# Matching a Nanobody to a Greasy Patch Ringed with Charge

Some protein surfaces offer a binder one kind of chemistry. This one mixes several: exposed aromatic and aliphatic side chains sit among arginines and lysines, with acids close by. A binder has to cover the greasy part without stranding a charge, and satisfy the charged part without losing its grip on the grease.

The target is an ABM domain-containing protein from bacteria, and the binder is a nanobody, a single antibody domain that makes contact mostly through its CDR loops. No protein described here was made or tested: structures and outcomes alike are computed, and every effect on binding is a prediction.

Target sequence: MLTVVAKLSAKPGRGDELAAILAEQVAAVVKAEPDCLVYRLHRSKKNPDLFLFYEQYRSDAAFDAHRKGPHLAAFRERRDPLVAGPPEVEFYLSSTD

Starting nanobody: QVQLQESGGGLVQAGGSLRLSCAASAAISKFQAVGWYRQAPGKERAAAAAAFNEGFTRAADSVKGRFTISRDNAKNTVYLQMNSLKPEDTAVYYCAAERDIWDPPDYWGQGTQVTVSS

This is the structural model for those sequences.
Amino acid sequence: MLTVVAKLSAKPGRGDELAAILAEQVAAVVKAEPDCLVYRLHRSKKNPDLFLFYEQYRSDAAFDAHRKGPHLAAFRERRDPLVAGPPEVEFYLSSTD
Amino acid sequence: QVQLQESGGGLVQAGGSLRLSCAASAAISKFQAVGWYRQAPGKERAAAAAAFNEGFTRAADSVKGRFTISRDNAKNTVYLQMNSLKPEDTAVYYCAAERDIWDPPDYWGQGTQVTVSS
């Protein structure tokens, strides 16, 4: 099981617009990718333009399918004008359970 | 424009080892991931291994424990050490670089053939 934490910044002041697009993306991923076990979007309490994805995948193959999948691709053109840059990504292995 | 050049492919007997190299014309530290894809005869191109920034690496389940990816930022080079090779590892291996790990690779190498004889 692979845990991924990804932080994504909107361009200054574009947080509400990005939030709407990312909510649609979350719904699409949750519906279509059963091996993406957790896919949750969070918004920073301090910075309304900063978002955090908490993600869990059954396997490395599930993560690769997600990151290369059509559901992320479908939202790329709508996200790109709103984001400040590529997400910051960290990878974790579950140490409990 | 970044160029990626693979080397180290060839013919090897099953159980043998090969080391592939991918030299980049620009700093590989600017990419979130650099990795290797392979395309076996009659198959679609599939991810084999990826080296992410800050030391994380990943390998497909089919090669996990046998293939090791590493990167040398000072030499702008990514390596794929392939051990315990099997005939099913026969493929064209492509180096690829990704600015954003959620997007398709921005750059591809020309590919290097690996053939594993039984």

Residues are numbered sequentially along each chain. On the target, F63, L72, V89 and F91 supply the grease, R67, K68, R76 and R79 the positive charge, and D60, D64 and D80 the negative. In the starting model, the binder's CDR2 placed F52 on F63, R67 and F91, while R58 paired with D60 and D64. Its CDR3 set W102 into a pocket that included F63, L72 and P87, with E98 facing R67 and K68.

## The CDR3 acid and the floor of CDR2

The first candidate carried two neighboring CDR3 changes, E to D at position 98 and R to E at position 99. Together they were predicted to be harmful, by a wide margin. E98 had formed salt bridges with the target's R67 and K68, while R99 had only grazed P86. The variant gave no reliable modelled pose, so its new contacts are unknown. Both new residues are acids facing a basic patch, so simple charge matching does not explain the result.

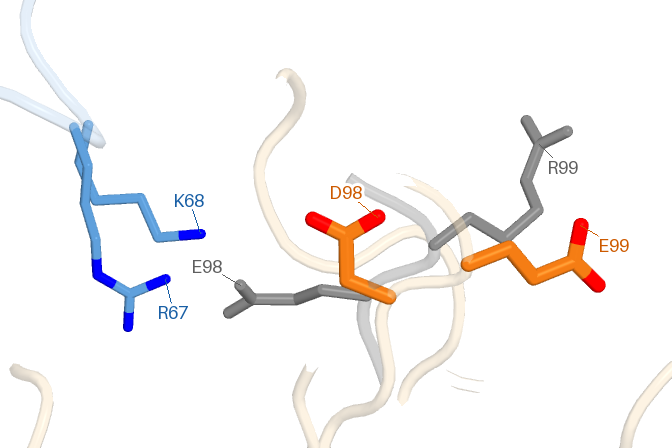
E to D at position 98 and R to E at position 99, with old side chains in gray, new ones in orange and the target's R67 and K68 in blue. The close-ups each come from a single predicted structure, whose polar contacts are dashed; the text goes by what most predictions agree on, which may be fewer bonds.

Next came two CDR2 changes to the starting design, F to S at position 52 and R to K at position 58. The prediction was again strongly harmful. F52 had covered F63, R67 and F91, and R58 had bridged D60 and D64; neither replacement could be placed with confidence. Serine is small and polar, so it probably could not replace the ring's greasy contact, though the pair leaves lysine's share open.

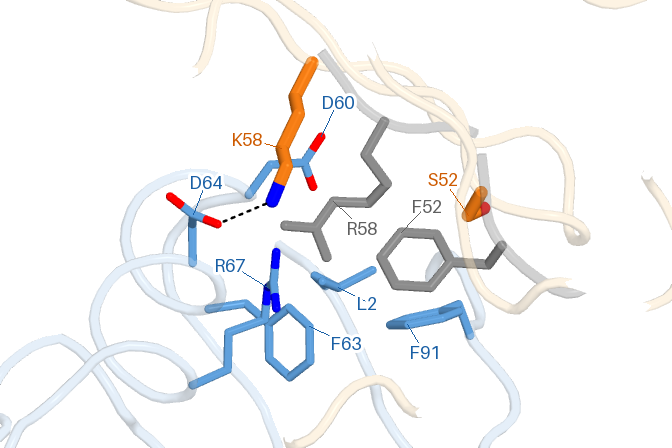
F to S at position 52 and R to K at position 58, near the target's L2, D60, F63, D64, R67 and F91.

The third candidate changed A to M at position 59, also in CDR2. This was predicted to be harmful, though less severely. The alanine had made only slight contact with the target's D60, and no trustworthy pose showed where the methionine went. A much longer side chain may simply have been too bulky here.

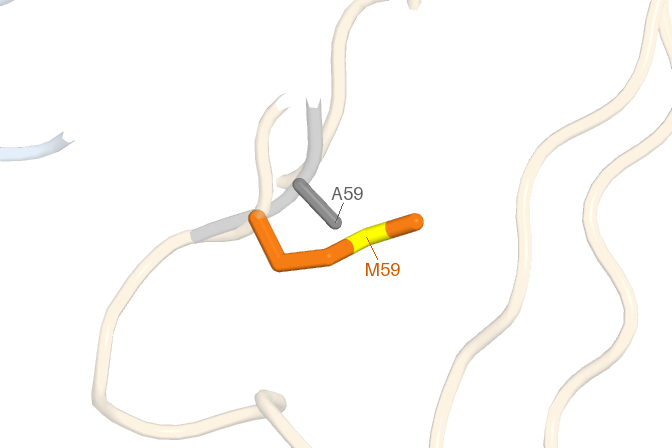
A to M at position 59, where no target residue lies close enough to be drawn.

Position 52 then returned on its own, as F to Y. Adding that single hydroxyl was predicted to be very harmful, and the starting design remained the running best. The model could not settle on a pose. Since the ring itself was kept, the likely problem is the added polar group in a spot where phenylalanine had rested on F63 and F91.

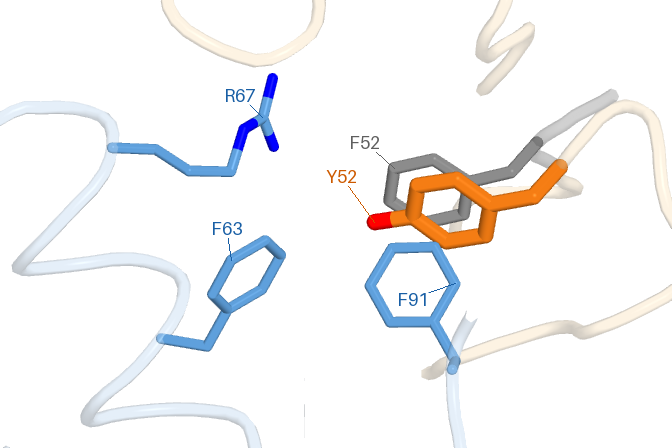
F to Y at position 52, with the target's F63, R67 and F91.

## The aromatic in the CDR3 pocket

At position 102, in the middle of CDR3, the next candidate changed W to F. It was predicted to be helpful and became the running best. The tryptophan had touched V4, F63, H66, R67, L72 and P87. Phenylalanine kept all of these but V4, and its backbone gained a hydrogen bond to R76. A smaller ring may fit this pocket with less strain.

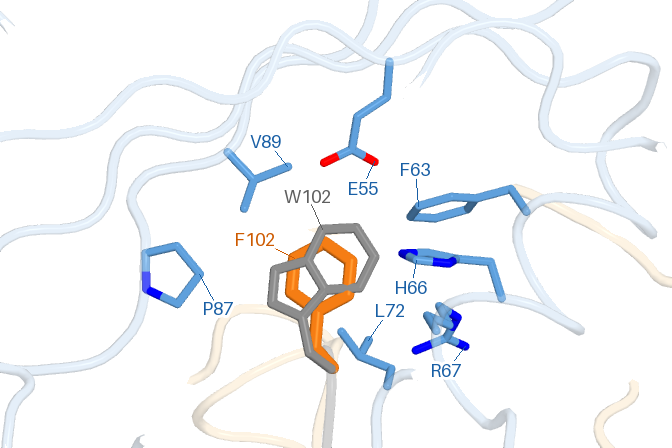
W to F at position 102, surrounded by the target's E55, F63, H66, R67, L72, P87 and V89.

The same position was then changed from F to T. This was predicted to be harmful, and severely so, which left F102 in place. No dependable pose emerged. Threonine is small and has no ring, so it probably could not fill the space between F63, L72 and P87.

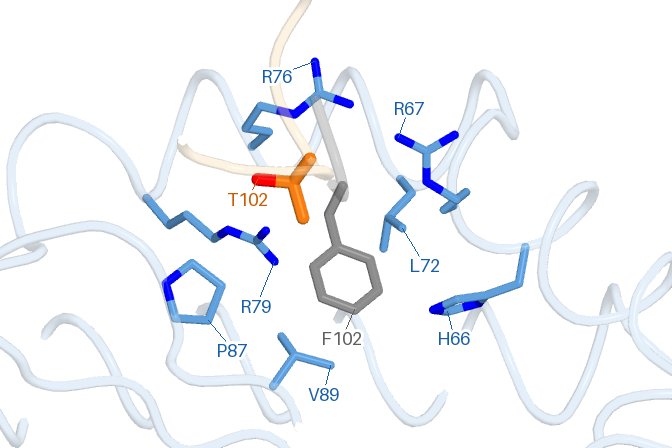
F to T at position 102, near the target's H66, R67, L72, R76, R79, P87 and V89.

## The CDR2 rim and its CDR3 neighbors

In CDR2, F to H at position 56 was predicted to be harmless, about level with the running best, and it was not carried forward. F56 had rested on L2 and F91; histidine kept F91 and let go of L2. Retaining a flat aromatic ring over F91 may have been enough.

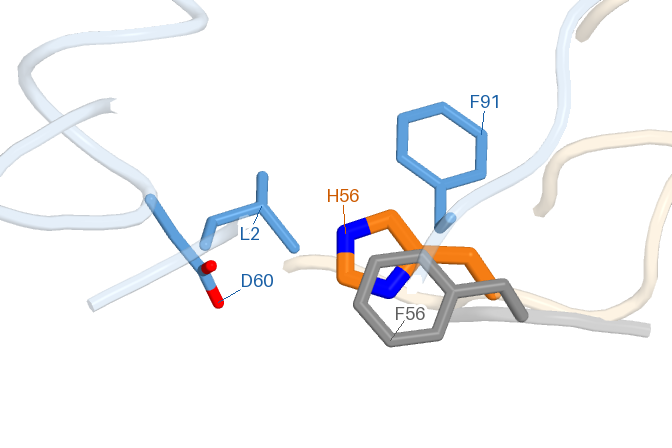
F to H at position 56, beside the target's L2, D60 and F91.

The following candidate paired R to M at position 58 with D to G at position 103 in CDR3. The pair was predicted to be helpful and became the new running best. M58 gave up the salt bridge with D64 but lay against D60, F63 and D64. At 103, the aspartate had bridged R76 while sitting near D80, another acid; glycine kept backbone hydrogen bonds to R67 and K68. Nearby, D100 gained contacts with R76 and a salt bridge with R79. Relief of the repulsion from D80 may have contributed, but the two changes cannot be separated.

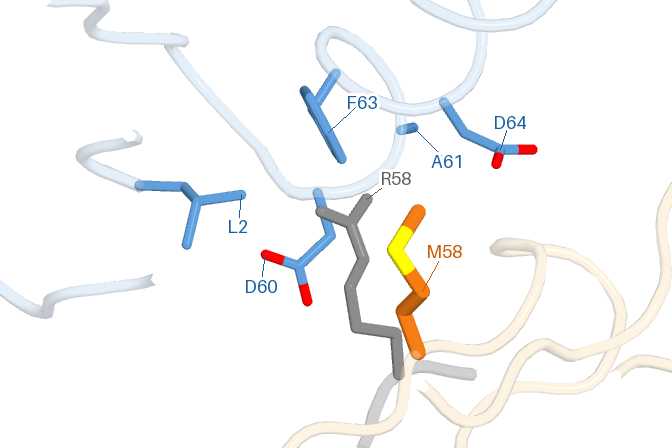
R to M at position 58, with the target's L2, D60, A61, F63 and D64.

Then A to D at position 50, at the start of CDR2, was combined with I to W at position 101 in CDR3. This was predicted to be strongly harmful, although D50 formed new salt bridges with R67 and K68. It also sat near the like-charged D64. W101 reached P87, V89 and F91 but lost F63 and its backbone hydrogen bond to R67, while E98 and D100 lost contacts too. The bulky tryptophan may have pushed the loop out of place, though either change could be to blame.

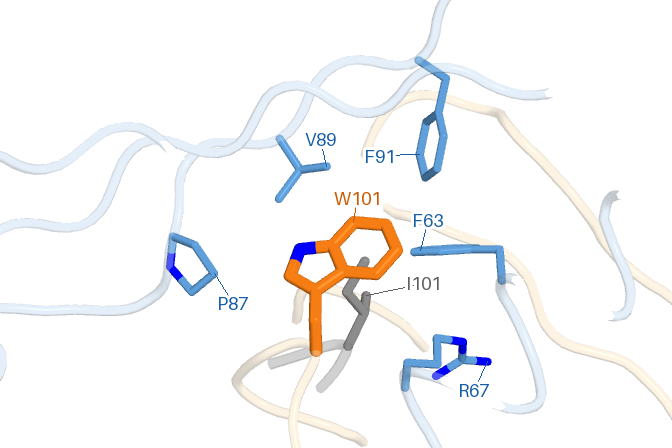
I to W at position 101, among the target's F63, R67, P87, V89 and F91.

Another pair joined E to D at position 54 in CDR2 with P to G at position 104 in CDR3. It was predicted to be helpful, and the running best moved on to include both. D54 now touched F91, where the glutamate had made no lasting contact, and G104 stayed as lightly engaged as the proline. Q32 gained contact with P86, but E98 lost its bridge to K68. Glycine's freer backbone may have helped the loop settle; the mixed contacts do not prove it.

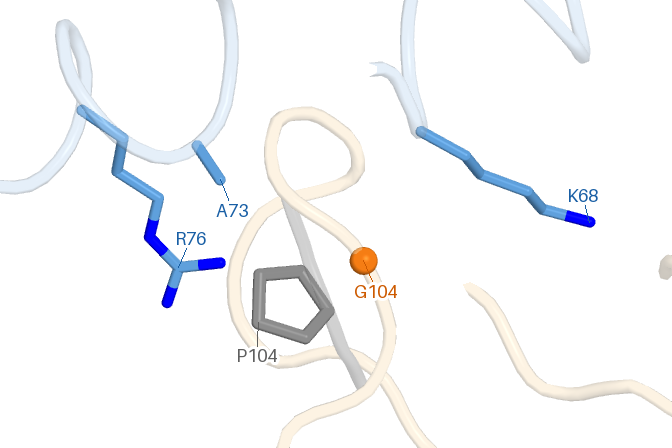
P to G at position 104, near the target's K68, A73 and R76.

## Charge and polarity around the patch

F to Y at position 52 came back, this time with D to M at position 100 in CDR3. The combination was predicted to be very harmful. Y52 formed hydrogen bonds with D64 and K68 but lost F91. M100 still touched R76, yet gave up P86, a backbone hydrogen bond to R76 and the salt bridge with R79. An uncharged methionine cannot replace that bridge, which may be part of the cost.

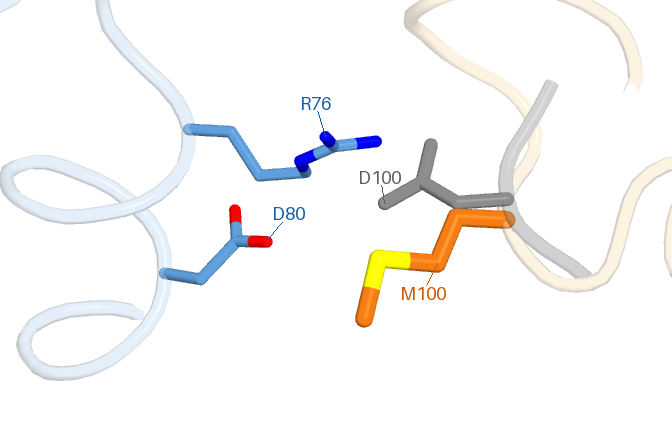
D to M at position 100, with the target's R76 and D80.

The next candidate changed Q to E at position 32 in CDR1 and E to D at position 98. Its predicted effect was harmful, again by a wide margin. D98 kept the salt bridge with R67, but E32 lost the hydrogen bond that Q32's side chain had made to the backbone of P87, and most of its contact with P86. Near the prolines, a neutral polar group may suit better than a charged one, although the pairing leaves this uncertain.

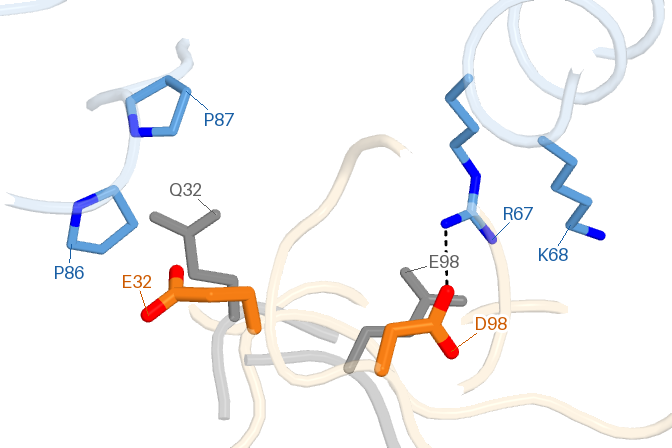
Q to E at position 32 and E to D at position 98, with the target's R67, K68, P86 and P87.

## Bulk in the CDR3 core

Two adjacent CDR3 changes followed: F to W at position 102 and G to A at position 103. Together they were predicted to be strongly harmful, even though W102 kept every contact of the phenylalanine and added V4. A103 lost the backbone hydrogen bond with R67, and D100 lost its contacts with R76. The added bulk may have disturbed the loop, with the blame shared between two positions.

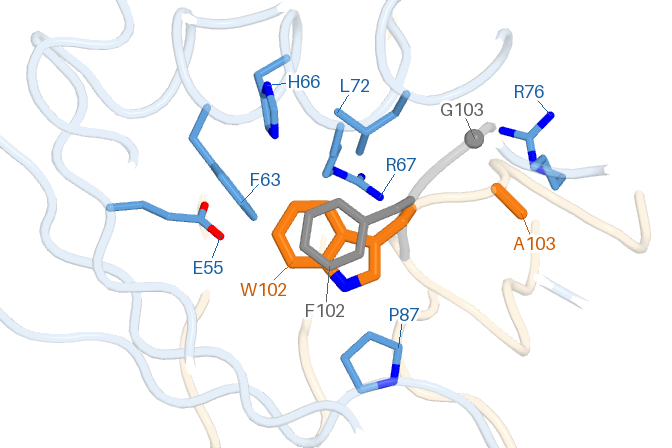
F to W at position 102 and G to A at position 103, near the target's E55, F63, H66, R67, L72, R76 and P87.

I to F at position 101 was tried alone, and it too was predicted to be very harmful. F101 held on to F63, V89 and the backbone hydrogen bond to R67, and even added F91. Elsewhere, Q32 lost its hydrogen bond to P87, and D100 lost P86 and its backbone hydrogen bond to R76. The larger ring probably cost its neighbors more than it gained.

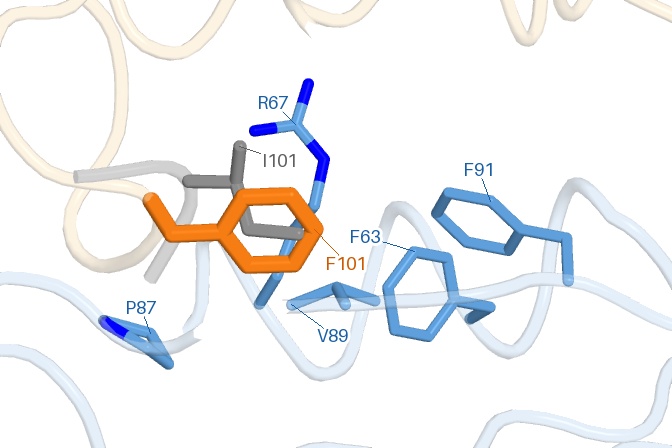
I to F at position 101, with the target's F63, R67, P87, V89 and F91.

## The CDR2 aromatics and their partners

F to L at position 56 was combined with D to E at position 106, near the end of CDR3. The pair was predicted to be harmful, to a moderate degree. L56 kept F91 but lost L2, and E106 preserved the salt bridge with R76. Histidine at 56 had also lost L2 without harm, so the contacts offer no clear explanation.

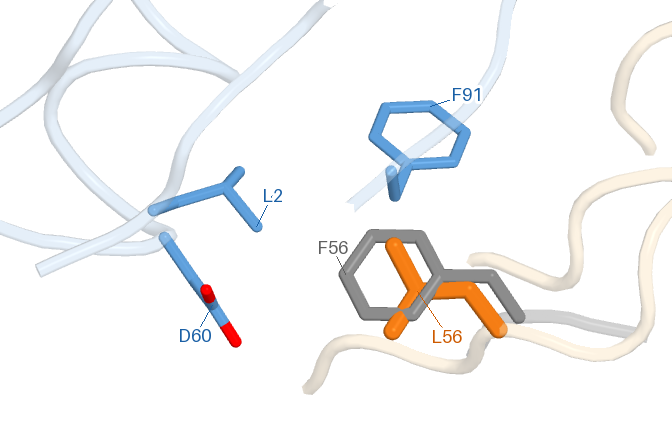
F to L at position 56, beside the target's L2, D60 and F91.

Finally, Q to F at position 32 was joined with F to D at position 52. The prediction was severely harmful, and the running best stood. Q32 had touched P86 and P87, and F52 had covered R67 and F91; no credible pose showed what replaced them. A charged aspartate is a poor substitute for a greasy ring against F91, which may account for some of the loss.

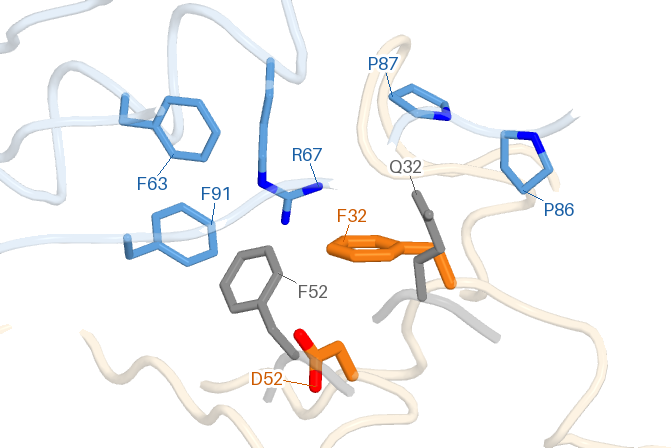
Q to F at position 32 and F to D at position 52, near the target's F63, R67, P86, P87 and F91.

The overall best was therefore the candidate that introduced D54 and G104, which also carried M58, F102 and G103. It was predicted to be far better than the starting design.

Best design: QVQLQESGGGLVQAGGSLRLSCAASAAISKFQAVGWYRQAPGKERAAAAAAFNDGFTMAADSVKGRFTISRDNAKNTVYLQMNSLKPEDTAVYYCAAERDIFGGPDYWGQGTQVTVSS

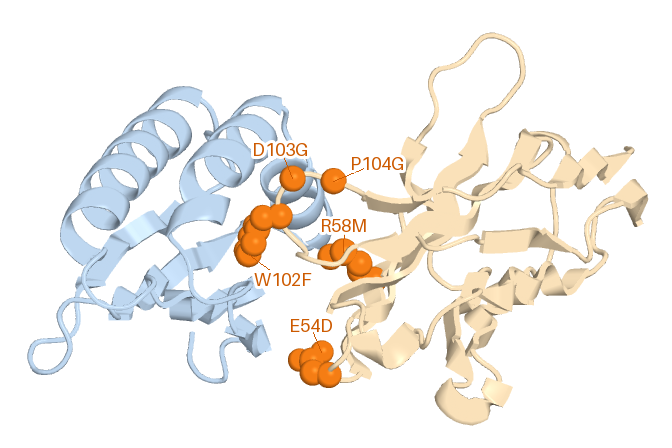
The whole modelled complex, with the target in pale blue, the binder in pale orange and the side chains that differ from the start as orange spheres.

## What this target wants from a binder

The predictions favor a greasy core of fitted size. Position 102 wants phenylalanine: it outperformed tryptophan and threonine in single changes, and tryptophan fared badly again alongside G103A. Position 101 favors isoleucine, since phenylalanine alone was strongly harmful and tryptophan failed in a pair. Position 52 wants an unmodified phenylalanine. Tyrosine failed alone, and serine, aspartate and a second tyrosine failed in pairs.

Around that core, the predictions favor matched polarity. D100 reaches R76 and R79, E98 faces R67, D106 pairs with R76, and Q32 meets the two prolines. Changes at these positions were tested only in combination, so their individual importance is less certain. Methionine at 58, and glycine at 103 and 104, also arrived in helpful pairs and deserve the same caution.

Position 56 looks more forgiving, at least toward histidine, while position 59 seems to prefer something small. The main things to avoid are polar groups at position 52 and extra bulk at positions 59 and 101. New contacts are no guarantee either: several candidates gained some and were still predicted to bind worse.